# Side-chain substitutions in a minibinder against a Glaesserella parasuis kinase domain

The binder covers a largely helical, hydrophobic surface, edged with charged residues, on a protein kinase domain-containing protein from Glaesserella parasuis. All structures and outcomes here are predictions drawn from computer models, not measurements.

Target sequence: MGLTKNLNSASTALTQIGQKMGTSQYMSPEILSGGDYSIQSDIFAIGVVMEELQLDSKYDKIMQKCTARKPKDRYMSVQEIINDINHLMGE

Starting binder, 64 residues: GPPLTENERKLRKIYRQIAEEKQKYKEAKKKAKGGDPKAKEEAKKIRKKIIKLIVQMAKILANQ

Structure prediction before any mutation:
């Protein structure tokens, strides 16, 4: 990993931005264990932001799926999250 | 250090906006618990704004 050229593809990770701004509360379990930033870690961070807002319970399933402990149990893409949020906002 | 990418600049701005609106949301919810109907409506408006900011943030992440 120290010689990898993939650092630029992860440079705008939401978790990195939170760290630079003085918080680690958005870090997923795999990041806390030394893993690399990824789309899965960004999905986790989105879920934590939603949880902090104490939104209506209709958003609970979205937040819980975003913050699933195992990355494979989370959304597969950020677009899926957008679709679910937009659906609930339209209700 | 190196200059920020366009995406990083946008994400930092949205992140700050969410943090600001979260604080306003907390304050509006406290007033709404006190029975202030205008604060109840304000909390609803802030919640919608924050959700839209989350969607904007997600769209930037999806495009990189």
């Amino acid at each position: 990993m120290g010689l990898t050229k993939n650092l630029n593809s992860a440079s705008t990770a939401l978790t990195q931005i939170g760290q630079k701004m003085g918080t680690s509360q958005y870090m997923s379990p795999e990041i806390l264990s030394g893993g690399d930033y990824s789309i899965q870690s960004d999905i986790f961070a989105i879920g934590v932001v939603m949880e902090e807002l104490q939104l209506d319970s209709k958003y609970d399933k979205i937040m819980q799926k975003c913050t699933a402990r195992k990355p494979k149990d989370r959304y597969m893409s950020v677009q899926e999250i957008i679709n679910d949020i937009n659906h609930l906002m339209g209700e | 250090g190196p200059p920020l990418t366009e995406n990083e600049r946008k994400l930092r701005k949205i992140y700050r906006q969410i943090a600001e609106e979260k604080q306003k949301y907390k304050e509006a919810k406290k007033k709404a618990k006190g029975g202030d109907p205008k604060a109840k409506e304000e909390a609803k408006k802030i919640r919608k704004k924050i959700i839209k900011l989350i969607v904007q943030m997600a769209k930037i992440l999806a495009n990189q």

The binder's first helix lies against the target's Ile17, Lys20, Met21 and Tyr26, while its second runs from the target's Asp56 across Met50 and Ile82 to Val78. Each trial alters the reference, meaning the best binder so far, initially the starting design.

## Trial 1: Arg12Trp and Ile54Val

The binder's Arg12 rests on the target's Ile17 and like-charged Lys20, and its Ile54 on the target's Val49 and Met50. Together the substitutions are predicted to be neutral, and neither is kept. Trp12 meets the target's Ile17 and Met21, while the shorter Val54 only grazes Met50, Leu53 and Ile85. Relief of charge repulsion may offset looser packing.

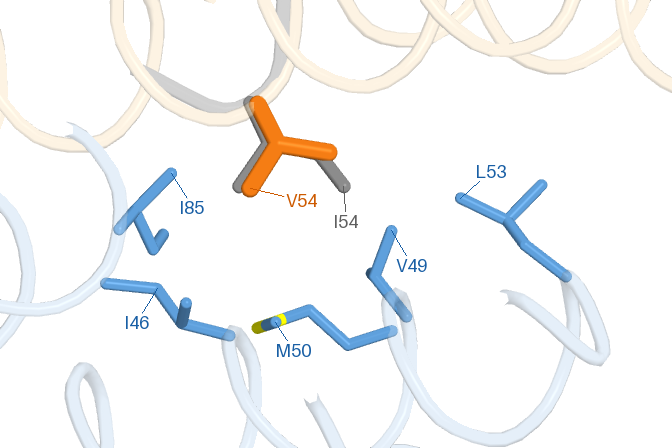
Ile54Val near the target's Val49, Met50 and Leu53, with the old side chain gray, the new one orange and target residues blue. The close-ups each come from a single predicted structure, whose polar contacts are dashed; the discussion ignores those that don't recur across predictions.

## Trial 2: Val55Leu

Val55, in the binder's second helix, touches the target's Ile85. The calculation favors leucine, and this design becomes the reference. The new side chain reaches the target's Ile82 and Met89 as well, so its extra carbon probably covers a hydrophobic patch more fully.

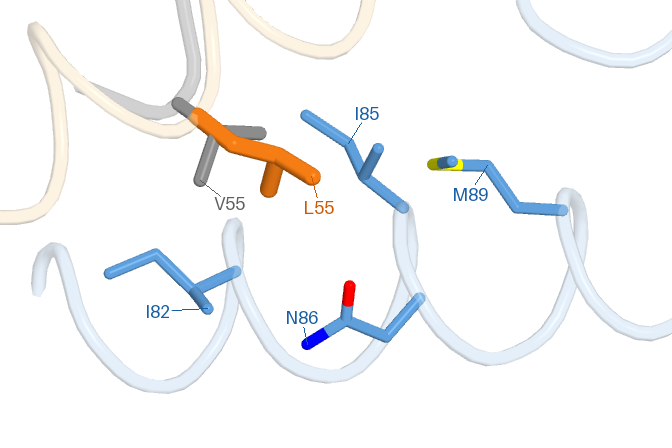
Val55Leu with the target's Ile82, Ile85, Asn86 and Met89.

## Trial 3: Tyr15Glu

In the first helix, the binder's Tyr15 lies against the target's Met21 and Tyr26, hydrogen bonding to the latter. Glutamate is predicted to be deleterious and is dropped. It makes only glancing contact with the target's Ile17 and Met21, and likely puts a charge where nonpolar bulk is needed.

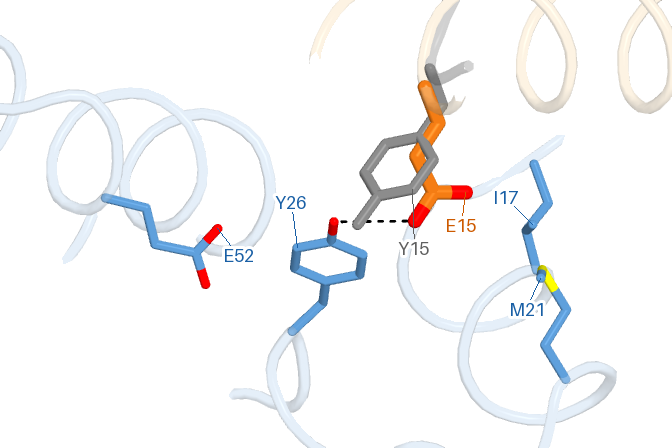
Tyr15Glu with the target's Ile17, Met21 and Tyr26.

## Trial 4: Leu61Ile

Near the binder's C-terminus, Leu61 contacts the target's Asp42, Ile46 and Val78. The predicted effect is neutral, so leucine stays. Isoleucine loses the target's Val78 but retains the others, suggesting some tolerance for a different shape of the same size.

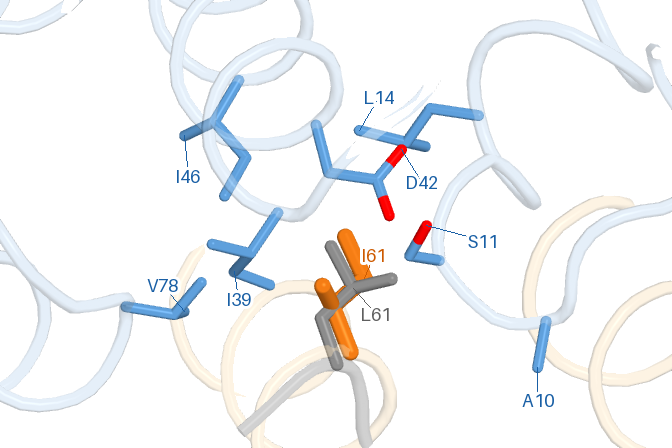
Leu61Ile with the target's Asp42, Ile46 and Val78.

## Trial 5: Pro3His and Tyr25Arg

The binder's Pro3 sits in a loop with no lasting target contact, and its Tyr25 leans on the target's Leu55. The pair is predicted to stabilize the complex, and both are carried forward. His3 also makes no lasting contact, whereas Arg25 hydrogen bonds to the target's backbone at Leu53 and Gln54. Arginine suits backbone carbonyls, making it the likelier contributor, though neither substitution is tested alone.

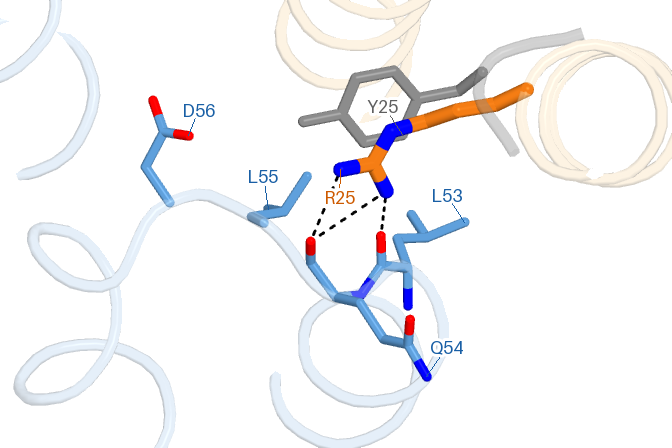
Tyr25Arg with the target's Leu53, Gln54 and Leu55.

## Trial 6: Lys59Phe

Lys59, on the binder's second helix, lies against the target's Ile82. Phenylalanine is disfavored by the calculation, and the reference stands. The ring merely brushes that isoleucine, and the binder's Leu61 loses the target's Leu14. This position may be too exposed to reward a hydrophobic group.

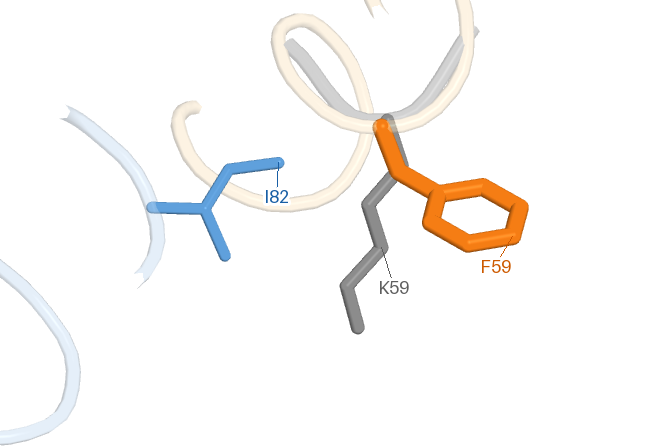
Lys59Phe beside the target's Ile82.

## Trial 7: Arg47His

The binder's Arg47 forms a salt bridge with the target's Asp56. Histidine is predicted to be beneficial and enters the reference. It hydrogen bonds to that aspartate and settles against the target's Leu55. A compact ring offering both polar contact and packing may suit this spot better than a flexible, charged chain.

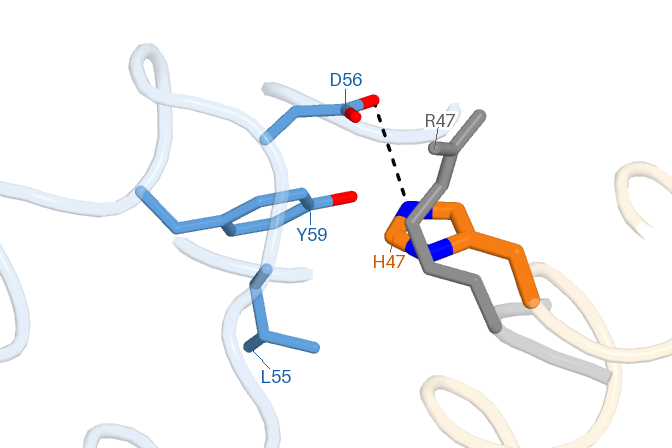
Arg47His with the target's Leu55, Asp56 and Tyr59.

## Trial 8: Leu55Met

The binder's Leu55 now nestles against the target's Ile82, Ile85 and Asn86. The calculation strongly disfavors methionine, so leucine remains. Met55 retains the target's isoleucines but loses Asn86. That modest change hardly explains so large a penalty, although an unbranched chain may fit less snugly.

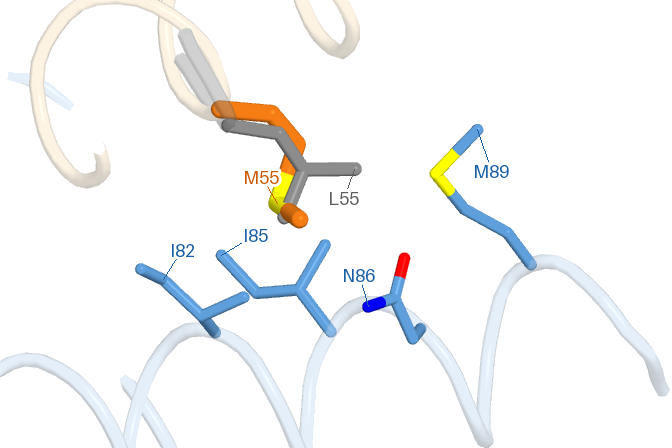
Leu55Met with the target's Ile82, Ile85 and Asn86.

## Trial 9: Ile18Asn

Ile18, in the binder's first helix, touches the target's Leu53. Asparagine is predicted to stabilize the complex and is adopted. It touches the same leucine, while the binder's Lys22 and Ile54 gain contact with the target's Gln54 and Leu55, respectively. The helices may settle differently, but the contacts at position 18 do not explain the gain.

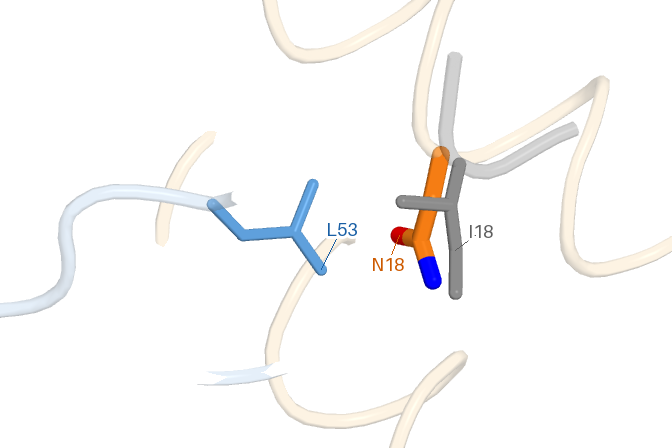
Ile18Asn beside the target's Leu53.

## Trial 10: Ile51Trp and Ala58Trp

The binder's Ile51 meets the target's Leu55, Tyr59 and Met89, and its Ala58 faces the target's Ile82. The pair is predicted to be severely deleterious and is discarded. The model cannot place this binder reliably, so its contacts are unknown. Crowding by one or both large rings is a plausible cause.

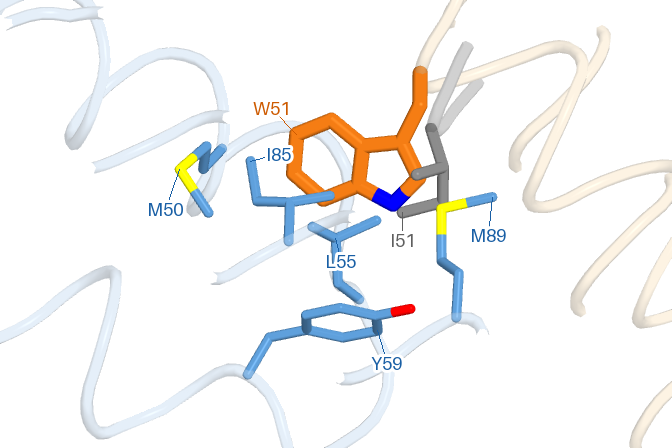
Ile51Trp with the target's Leu55, Tyr59 and Met89.

## Trial 11: Leu55Lys

The binder's Leu55 still contacts the target's Ile82, Ile85 and Asn86. Lysine is predicted to destabilize the complex greatly and is not kept. It hydrogen bonds to the target's Asn86 and holds on to Ile85, but gives up Ile82. The polar bond probably cannot repay the loss of branched packing and the cost of a charge on this hydrophobic patch.

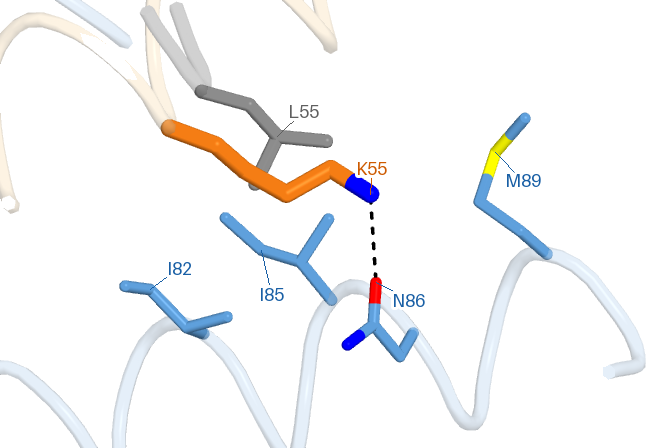
Leu55Lys with the target's Ile82, Ile85 and Asn86.

## Trial 12: Arg25Tyr and Ala58Thr

The binder's Arg25 hydrogen bonds to the target's Leu53 backbone, and its Ala58 touches the target's Ile82. The calculation disfavors the combination, leaving the reference unchanged. Tyr25 loses the bond and only skims the target, while Thr58 adds the target's Val78 and Ile81. Either the missing bond or a hydroxyl among nonpolar residues could be responsible.

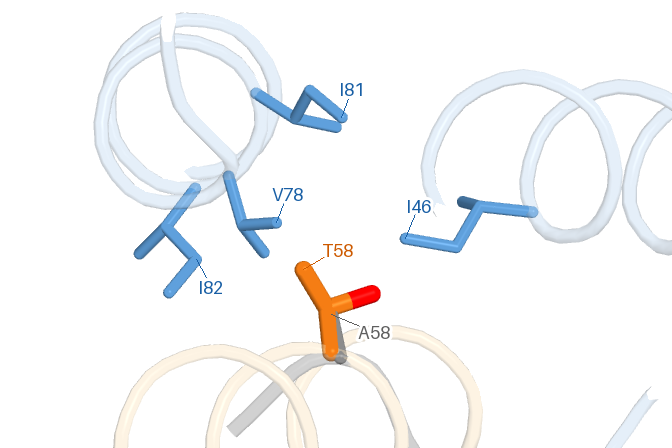
Ala58Thr with the target's Val78, Ile81 and Ile82.

## Trial 13: Tyr15Leu and Ile51Val

The binder's Tyr15 contacts the target's Met21 and Tyr26, with a hydrogen bond to the latter, and its Ile51 contacts the target's Leu55, Tyr59 and Met89. This pair is favored by the calculation and gives a new reference. Leu15 forfeits the bond but adds the target's Leu14 and Val49, while Val51 keeps Tyr59 and Met89. Broader hydrophobic contact at position 15 may outweigh the bond, though the credit cannot be divided.

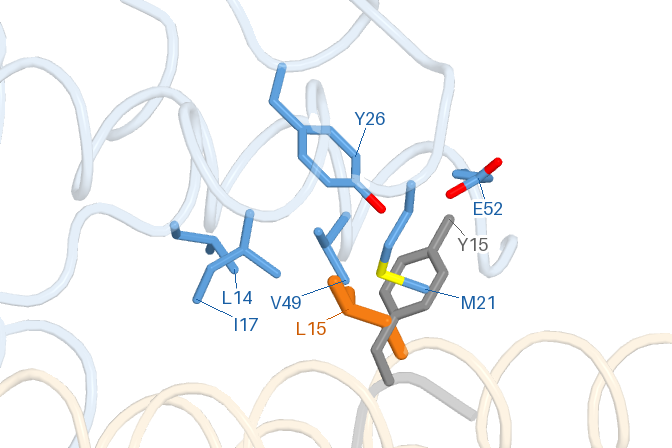
Tyr15Leu with the target's Leu14, Met21, Tyr26 and Val49.

## Trial 14: Arg12Met and Ile54Met

The binder's Arg12 now rests on the target's Met21, and its Ile54 on the target's Met50, Leu53 and Leu55. The methionines are predicted to destabilize the complex, and both are dropped. Met12 adds the target's Ile17, and Met54 trades the target's Leu55 for Ile85. The contacts reveal no clear cause.

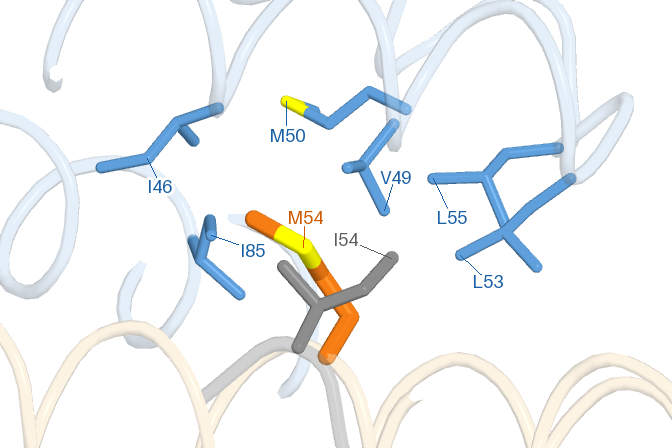
Ile54Met with the target's Met50, Leu53, Leu55 and Ile85.

## Trial 15: Lys59Arg

The binder's Lys59 now makes only faint contact with the target's Ile82. Arginine is predicted to be neutral, so lysine stays. Its contact is equally faint, consistent with an exposed position where either long, charged chain serves.

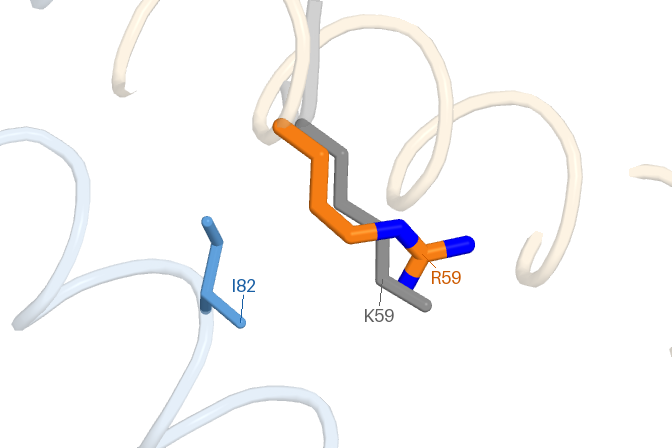
Lys59Arg beside the target's Ile82.

## Trial 16: Glu6Lys and Lys33Ala

Neither Glu6 nor Lys33, both in the binder's first helix, has a persistent target contact. The calculation is indifferent to the pair, and the reference holds. The replacements also stay clear of the target, which probably explains the result. The binder's N-terminal residues gain contact with the target's Lys20, without evident benefit.

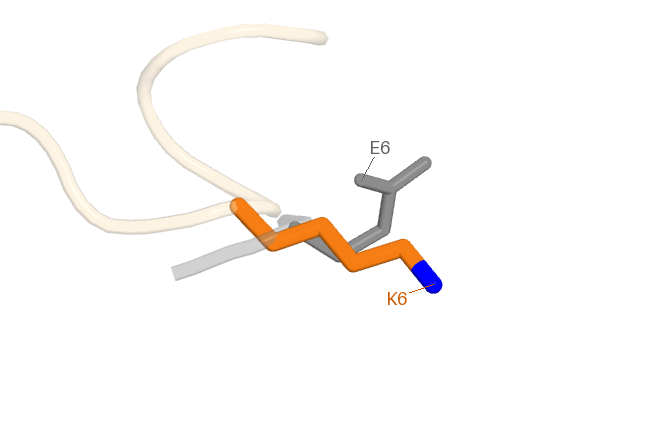
Glu6Lys, with no target residue near enough to draw.

## Trial 17: Arg12Leu and Lys52Arg

The binder's Arg12 and Lys52 touch the target's Met21 and Met89, respectively. The predicted effect is neutral, and neither substitution is retained. Leu12 just grazes the target's Ile17, and Arg52 its Met89. Both positions may be peripheral, or new contacts between the binder's N-terminus and the target's Lys20 and Met21 may compensate.

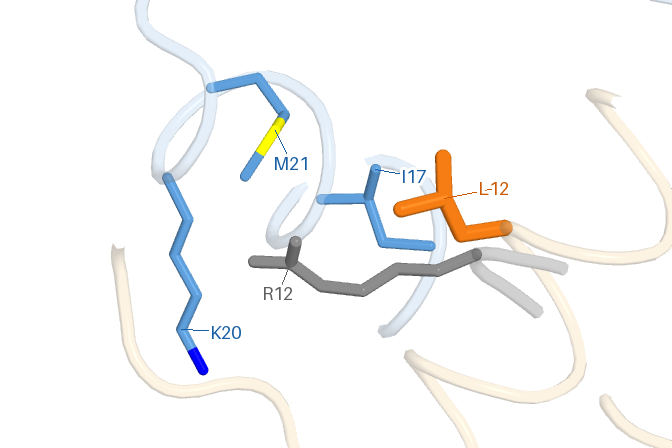
Arg12Leu with the target's Ile17, Lys20 and Met21.

## What the target wants from a binder

The best design is the one from trial 13, carrying Pro3His, Tyr15Leu, Ile18Asn, Tyr25Arg, Arg47His, Ile51Val and Val55Leu. The calculation favors it strongly over the start and models its interface with confidence.

Final binder: GPHLTENERKLRKILRQNAEEKQKRKEAKKKAKGGDPKAKEEAKKIHKKIVKLILQMAKILANQ

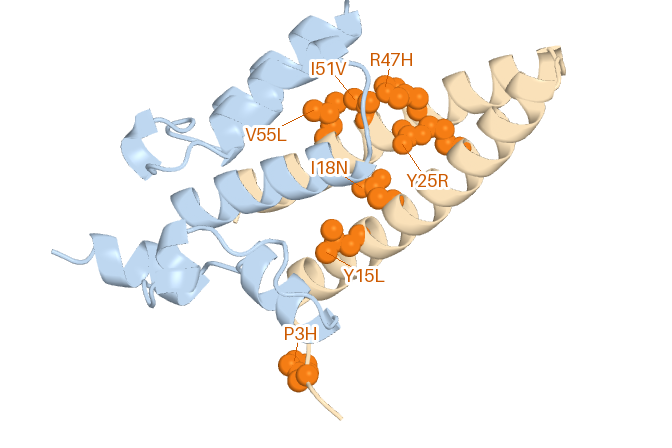
The final complex, with the target pale blue, the binder pale orange and the substituted side chains as orange spheres.

The predictions favor a core of medium-sized, branched hydrophobic side chains. Binder position 55 prefers leucine against the target's Ile82, Ile85 and Met89. Position 15 appears to need nonpolar bulk, with leucine spanning the target's Leu14, Met21, Tyr26 and Val49. The binder's Val51, Ile54, Met57, Ala58 and Leu61 complete the core, and position 61 also accepts isoleucine.

Around the core, the favored designs use polar residues: the binder's Asn18 by the target's Leu53, its Arg25 on the neighboring target backbone, and its His47 at the target's Asp56. The binder's Glu8 keeps its salt bridge to the target's Lys20, although it was never varied.

The predictions argue against glutamate at binder position 15, methionine or lysine at 55, and phenylalanine at 59, where lysine or arginine serves. They also warn against enlarging positions 51 and 58 together to tryptophan.